Interviewer: The target is a TetR family transcriptional regulator from Streptococcus: MNVRSHILDSAQELIYQNGFEATSISDITAAAKVGKGQLYHYFSSKKQIGLEVTDQLLADWQKELLENILKDSSQPQRNIGKMLDWICHAHEDQSIYYGCPVGNLIVELSTKDKDFQERLKSFIQDWQMALAANLSQLHPDWTKTKAQTEAKALIAQIQGALVLLKLSQNFNTLTELMDNLRQKCLNS

The starting binder is a nanobody, numbered sequentially along its chain: QVQLVESGGGLVQPGGSLRLSCAASGFILGLRSVAWFRQAPGKEREGVSWLTSAGGKTTYVDSVKDRFTISRHNANNTVYLQMNMLKPEDTAIYYCAAGRWYRSSIPEEDFAYWGQGTQVTVSS

Here is the predicted structure of the unmutated complex.
């Protein structure tokens, strides 16, 4: 892995565990084992690093969650189930539950920085659209507006479950809430 | 600091078993694809076993299928390779590798972090 990518990956770990504002340039240089001069060769600011970490995270979710799961040609019930499984498996059996990497950034930065807010908003809209397409196939009698509203509600409930996981520090919190969502979403 | 440290290698007789461990520090393994690679004397390093980040899918090269099992224990940030029914052909340095977050990492160049390796020798 090249030096630039190593700096970004180190920053991603720190931002996830500690938050963006609490992560300093010195923290990143120490974690990446680089000097400040070397870091500033690649990046002009902590904000540039944070935006690139955000863009990388959202691109990974776009590929893995949206393209590979929700936009797959499989049945919509299976796609929704795989989404819930994907989220649960990403958090399984950790020593500390830090929550959703995307949700954490939304909570920290949406009221503080428009550049972060716009990226995160755009991704949530894409997630809502991909999920609504699946819900529309499951419920042919729903309007497009109903499917969009229900998709947004489901995303909110997933994010709420991950917040409560952080609070409880108990993986069972996530599995119980996700099982509840699965039953409500797929058995209605 | 980000580190991967392998352990559990050694000398074993044909048909024996070894369990390799790879402890990670400085990052969260649960969000990453992990893999074991090996390099036999005089040969190129090859992938042996893969565990994808989310979803938990395991994959194995044909020569070790049904003999080797990759697993991950996120609570202690460790990945394992259980090696059973070992053959002289399994003699190699075994390397633990970790990819970036969420990416399905398969070829060697997709892996960002590497351990220093642990020697496995299968001989009578």
């Amino acid at each position: 892995m090249n030096v630039r990518s190593h700096i970004l990956d180190s920053a991603q770990e720190l931002i996830y565990q500690n938050g963006f504002e609490a992560t300093s340039i010195s923290d990143i240089t120490a974690a990446a084992k680089v000097g400040k001069g070397q870091l500033y060769h690649y990046f002009s600011s902590k904000k540039q690093i944070g935006l690139e970490v955000t863009d990388q995270l959202l691109a990974d979710w776009q590929k893995e969650l949206l393209e590979n799961i929700l936009k797959d040609s499989s049945q919509p019930q299976r796609n929704i189930g795989k989404m819930l499984d994907w989220i649960c498996h990403a958090h399984e059996d950790q020593s500390i539950y830090y929550g959703c990497p995307v949700g954490n950034l939304i909570v920290e930065l949406s009221t503080k920085d428009k550049d972060f807010q716009e990226r995160l908003k755009s991704f949530i809209q894409d997630w809502q659209m991909a999920l609504a397409a699946n819900l529309s196939q499951l419920h042919p009698d729903w309007t497009k507006t109903k499917a969009q509203t229900e998709a947004k509600a489901l995303i909110a409930q997933i994010q709420g479950a991950l917040v409560l996981l952080k609070l409880s520090q108990n993986f069972n919190t996530l599995t119980e809430l996700m099982d509840n969502l699965r039953q409500k979403c797929l058995n209605s | 600091q980000v580190q991967l440290v392998e352990s559990g290698g050694g000398l074993v007789q044909p048909g024996g078993s070894l369990r390799l461990s790879c402890a990670a520090s400085g990052f969260i393994l649960g969000l990453r694809s992990v893999a074991w690679f090996r390099q036999a004397p005089g040969k190129e390093r090859e992938g042996v076993s893969w565990l994808t980040s989310a979803g938990g899918k395991t994959t194995y090269v044909d020569s070790v299928k049904d003999r080797f099992t990759i697993s991950r224990h996120n609570a202690n940030n460790t990945v394992y390779l259980q090696m059973n029914m070992l053959k002289p052909e399994d003699t190699a340095i075994y390397y633990c590798a970790a990819g970036r977050w969420y990416r399905s990492s398969i070829p060697e160049e997709d892996f960002a972090y590497w351990g220093q390796g642990t020697q496995v020798t299968v001989s009578s």

Designer: All structures and binding outcomes here are computed predictions, with no experiment behind them.

Interviewer: Would A54->V make the binder hold the target more weakly or more strongly?

Designer: Probably neither; the predictions are roughly equal. In CDR2, alanine touches the target's W86, and valine also reaches H89 and A90. Elsewhere, binder L31 loses target Y16 and binder N74 loses target Q94, perhaps offsetting that gain. The starting sequence remains the working design.

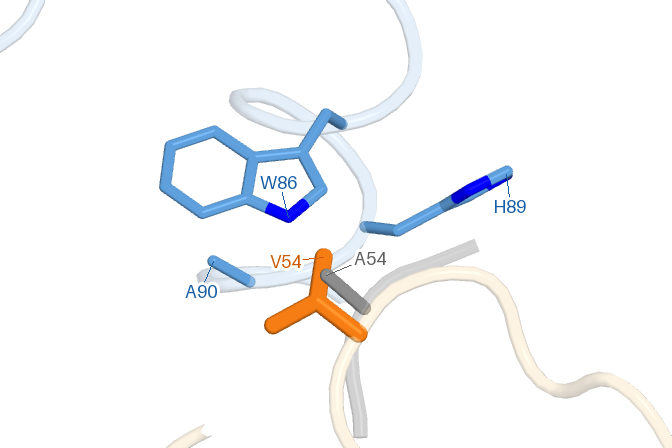
A54->V beside target W86, H89 and A90, with the old side chain gray, the new one orange and target residues blue. Dashes in these pictures mark polar contacts in a single prediction; the text goes by what most predictions agree on, which may be fewer bonds.

Interviewer: In deciding what to keep, should we expect R32->I/R100->I to bind worse than the working design?

Designer: Yes, far worse, with no reliable complex predicted. R32 in CDR1 forms salt bridges with the target's D9 and E13, while R100 in CDR3 only grazes its Q56 and D60. Isoleucine cannot pair with acids, so I suspect position 32, though this round cannot separate the two.

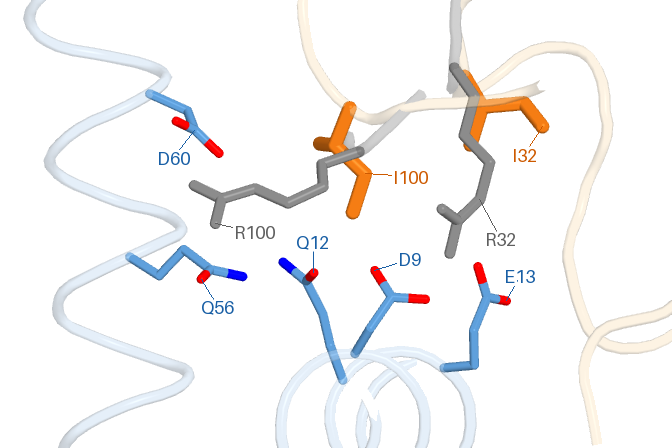
R32->I/R100->I laid onto the earlier pose, with target D9, E13, Q56 and D60.

Interviewer: If you tried I28->L/A112->P, what would you anticipate?

Designer: A decline in predicted binding. I28 in CDR1 lies against the target's Y16, Q17 and Y98. Leucine keeps the backbone hydrogen bond to target E13, but of those three it touches only Y16. At 112 in CDR3, proline meets target M1 as alanine does. Leucine's different branching may fit less well, although proline could also contribute.

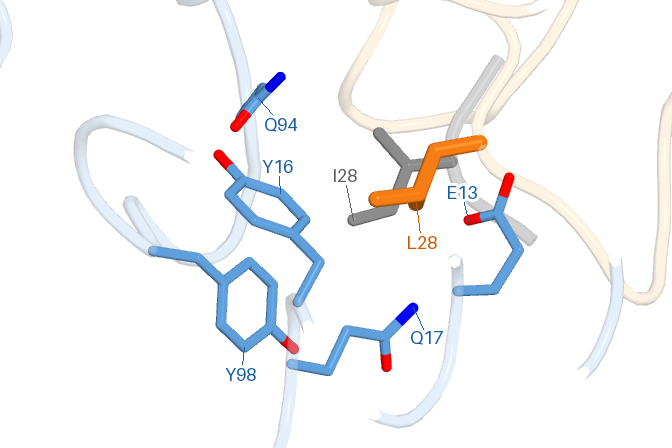
I28->L near target E13, Y16, Q17 and Y98.

Interviewer: How would Y113->L change engagement with the target?

Designer: It weakens it in the model. This CDR3 tyrosine rests on the target's M1 and D9 and hydrogen-bonds to D9. Leucine merely brushes target H6, and binder N74 loses target Q94. The site seems to need tyrosine's reach and hydroxyl.

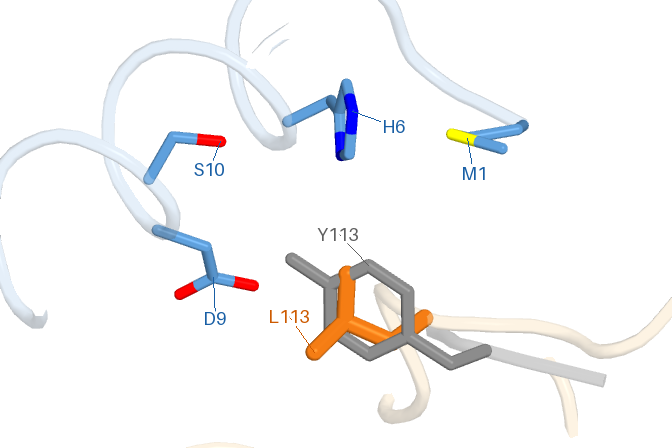
Y113->L near target M1, H6 and D9.

Interviewer: I'm worried I28->Y might wreck binding. Should I be?

Designer: Yes, binding is predicted to worsen sharply, and no convincing pose emerges. Isoleucine fits against the target's Y16, Q17 and Y98, and an aromatic ring is probably too bulky there.

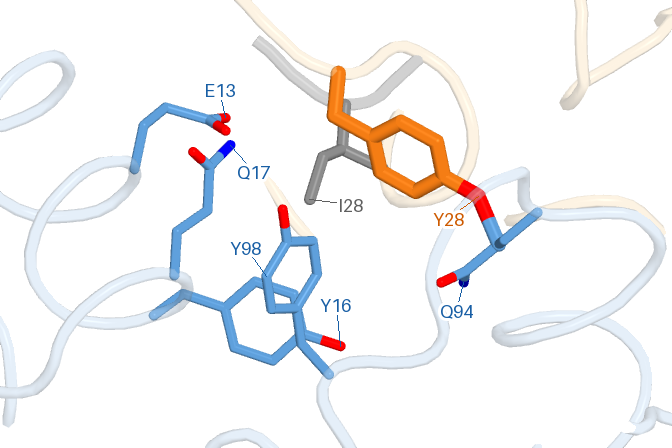
I28->Y near target Y16, Q17 and Y98.

Interviewer: Briefly, what is the expected effect of G26->D/G30->Y?

Designer: It is expected to diminish binding greatly, leaving the pose uncertain. Both CDR1 glycines make only faint contact, G26 with the target's E13 and G30 with its A90 and Q94. Aspartate might repel E13, or tyrosine might crowd the loop; either could be responsible.

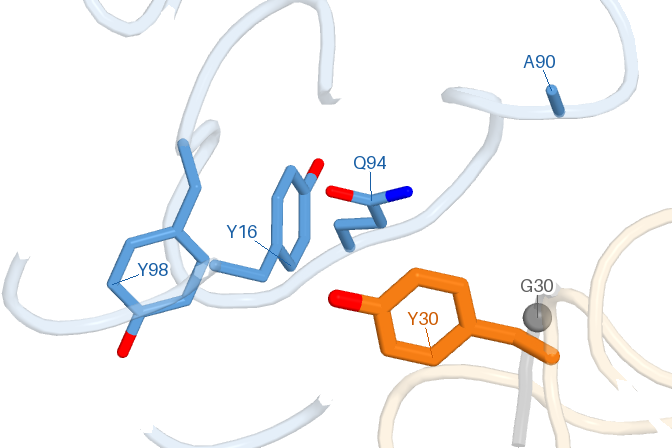
G30->Y near target A90 and Q94.

Interviewer: Would S104->G bind more weakly or more strongly than the working design?

Designer: Probably neither, by the prediction. This CDR3 serine hardly reaches the target's E64, and glycine makes no lasting contact, so little seems to be at stake. The working design keeps its serine.

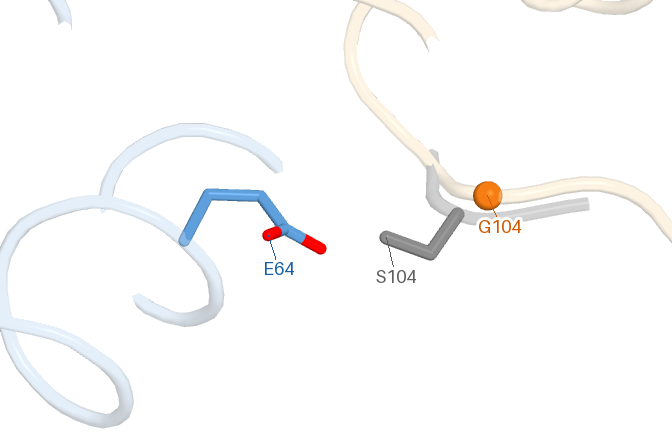
S104->G near target E64.

Interviewer: As we choose what to keep, should R32->K/R103->N bind worse?

Designer: Yes, it is predicted to be much worse, with no dependable placement on the target. Lysine keeps the charge at 32, but may not span the target's D9 and E13 as arginine's broad tip does. Asparagine at 103 in CDR3 cannot preserve the salt bridge to target D60. The loss could come from either or both.

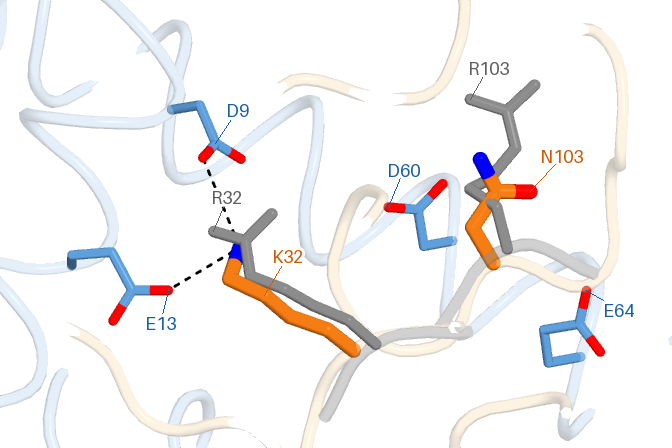
R32->K/R103->N with target D9, E13 and D60.

Interviewer: What would you anticipate from G30->N/A54->V?

Designer: A predicted improvement, and this becomes the working design. Where glycine barely met the target, N30 hydrogen-bonds to the backbone of its H89 and A90. V54 again covers target W86, H89 and A90. Binder Y102 gains a hydrogen bond to target W61, while binder Q1 and L31 lose packing against target K33 and Y16, respectively. Valine alone made no difference, so I infer that asparagine supplies the gain, possibly with valine's help.

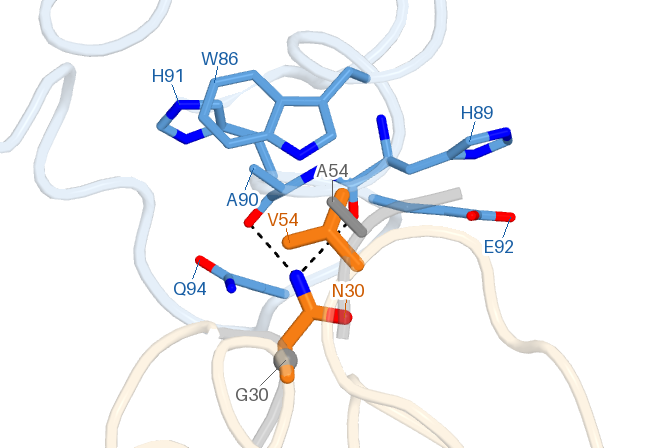
G30->N/A54->V beside target W86, H89 and A90.

Interviewer: How would W101->Y change engagement?

Designer: It greatly weakens predicted engagement, and no trustworthy pose remains. This CDR3 tryptophan nestles among the target's Q12, E13, Y16, L57 and P101 and hydrogen-bonds to E13. Tyrosine is also aromatic, but its single ring probably cannot fill that space while placing a donor in the same spot.

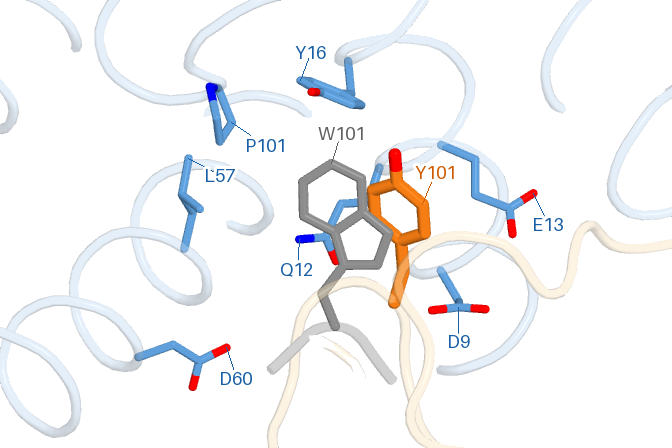
W101->Y among target Q12, E13, Y16, L57 and P101.

Interviewer: Should I worry that G55->L might wreck binding?

Designer: No, it is predicted to enhance it. Glycine in CDR2 only skims the target's H89, whereas leucine lies against both W86 and H89. Covering more of those rings beside the binder's V54 plausibly explains the gain. L55 joins N30 and V54 in the working design.

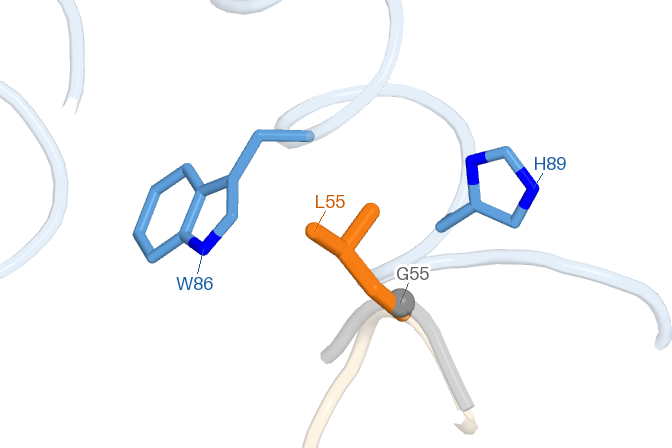
G55->L beside target W86 and H89.

Interviewer: In short, what is the expected effect of I28->T/S53->G?

Designer: Binding is expected to fall steeply. Threonine hydrogen-bonds to the target's E13 but gives up isoleucine's packing on Y16 and Y98. Position 53 in CDR2 has no stable contact before or after. Binder F27 also loses target E13, and N30 loses its bonds to the target backbone. New contacts from binder V2, L55 and Y102 apparently do not compensate.

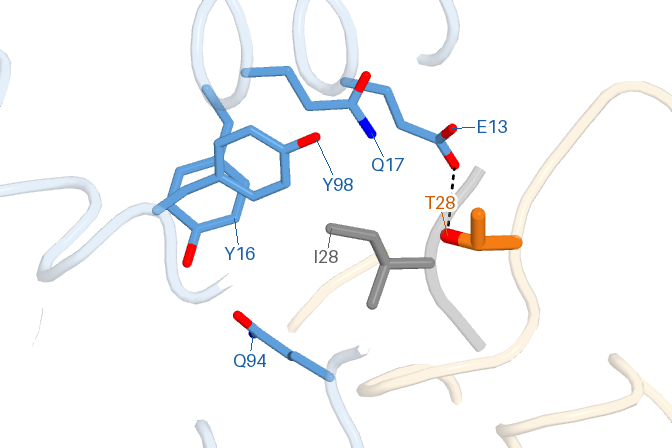
I28->T near target E13, Y16 and Y98.

Interviewer: Would Y102->S/Y113->N bind more weakly or more strongly?

Designer: Much more weakly, most likely, and the model finds no credible pose. Y102 in CDR3 contacts the target's L57, D60, W61 and W86. In the working design, Y113 covers target M1, H6 and D9, hydrogen-bonding to the last two. Small polar residues probably cannot replace those rings, though their separate costs are unknown.

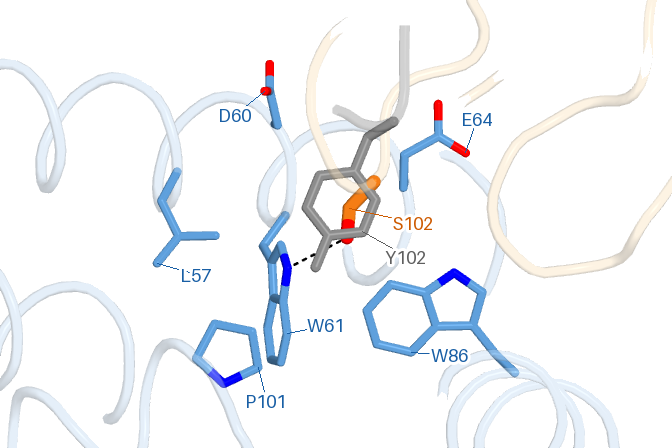
Y102->S among target L57, D60, W61 and W86.

Interviewer: For deciding what to keep, should I28->T alone bind worse than the working design?

Designer: Yes, far worse in the prediction, so it does not need S53->G to do harm. Threonine scarcely touches the target's E13 and loses Y16 and Y98. Binder F27 and N30 again lose their contacts, despite extra packing by Y102 and R103. I infer that isoleucine's hydrophobic fit holds this stretch of CDR1 in place, which a smaller, polar residue cannot do.

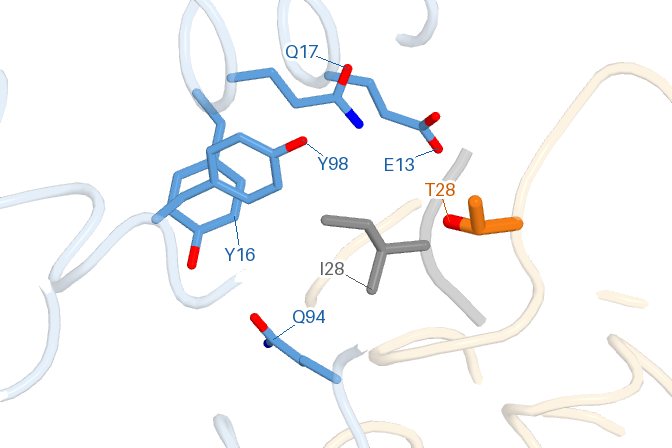
I28->T with target E13, Y16 and Y98.

Interviewer: If you tried G26->K/Y113->K, what would you anticipate?

Designer: A large predicted decline, with no well-defined complex. Lysines might seem suited to the target's acids, since G26 grazes E13 and Y113 bonds to D9. But lysine lacks the ring that covers target M1 and H6, and position 26 may need glycine's flexibility. Neither substitution is isolated here.

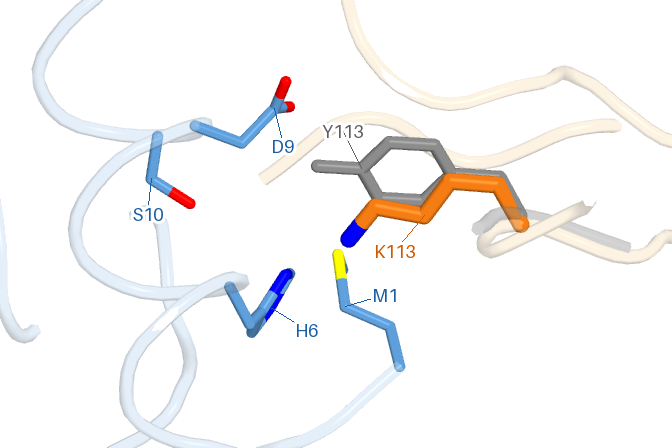
Y113->K laid onto the earlier pose, near target M1, H6 and D9.

Interviewer: How would V54->S/R103->N change engagement?

Designer: It weakens modelled engagement. Serine trades valine's packing on the target's W86, H89 and A90 for a hydrogen bond to its E64. Asparagine loses the salt bridge to target D60 and finds no steady partner, and binder N30 loses its bond to target H89. One new hydrogen bond apparently cannot repay those losses, so the working design stays.

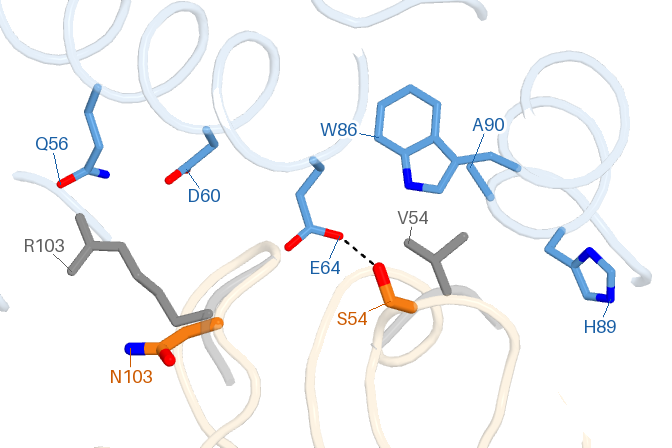
V54->S/R103->N with target D60, E64, W86, H89 and A90.

Interviewer: Which design comes out best overall?

Designer: The one carrying G30->N/A54->V/G55->L, which is predicted to bind far better than the start and has a confidently modelled interface: QVQLVESGGGLVQPGGSLRLSCAASGFILNLRSVAWFRQAPGKEREGVSWLTSVLGKTTYVDSVKDRFTISRHNANNTVYLQMNMLKPEDTAIYYCAAGRWYRSSIPEEDFAYWGQGTQVTVSS

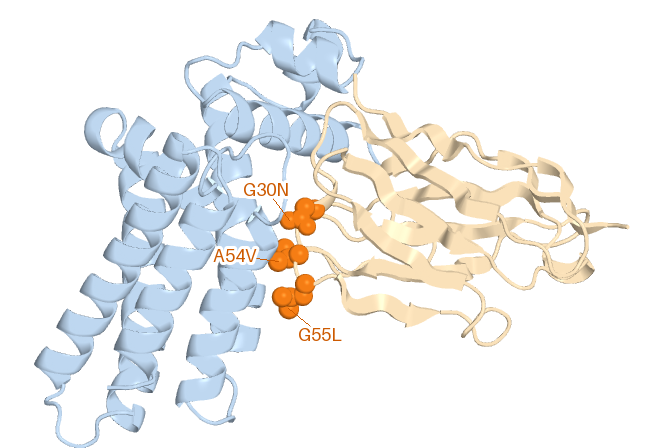
The final complex, target pale blue and binder pale orange, with side chains that differ from the start as orange spheres.

Interviewer: What does this target want from a binder?

Designer: The predictions favor isoleucine at binder position 28 against the target's Y16 and Y98, tryptophan at 101 between its E13, Y16 and L57, and tyrosine at 113 by its H6 and D9. Single substitutions support each of these. They also favor keeping the binder's Y102 against target W61 and W86, R32 paired with D9 and E13, and R103 paired with D60, though those change only alongside other positions.

The predicted gains lie around the target's W86, H89 and A90: asparagine at binder position 30 to bond with the backbone, and leucine at 55, next to valine at 54, to cover the rings. The predictions argue against resizing the side chain at 28, shrinking the aromatic anchors or replacing the salt-bridging arginines. Charged residues at 26 also fare badly, though only in pairs of substitutions.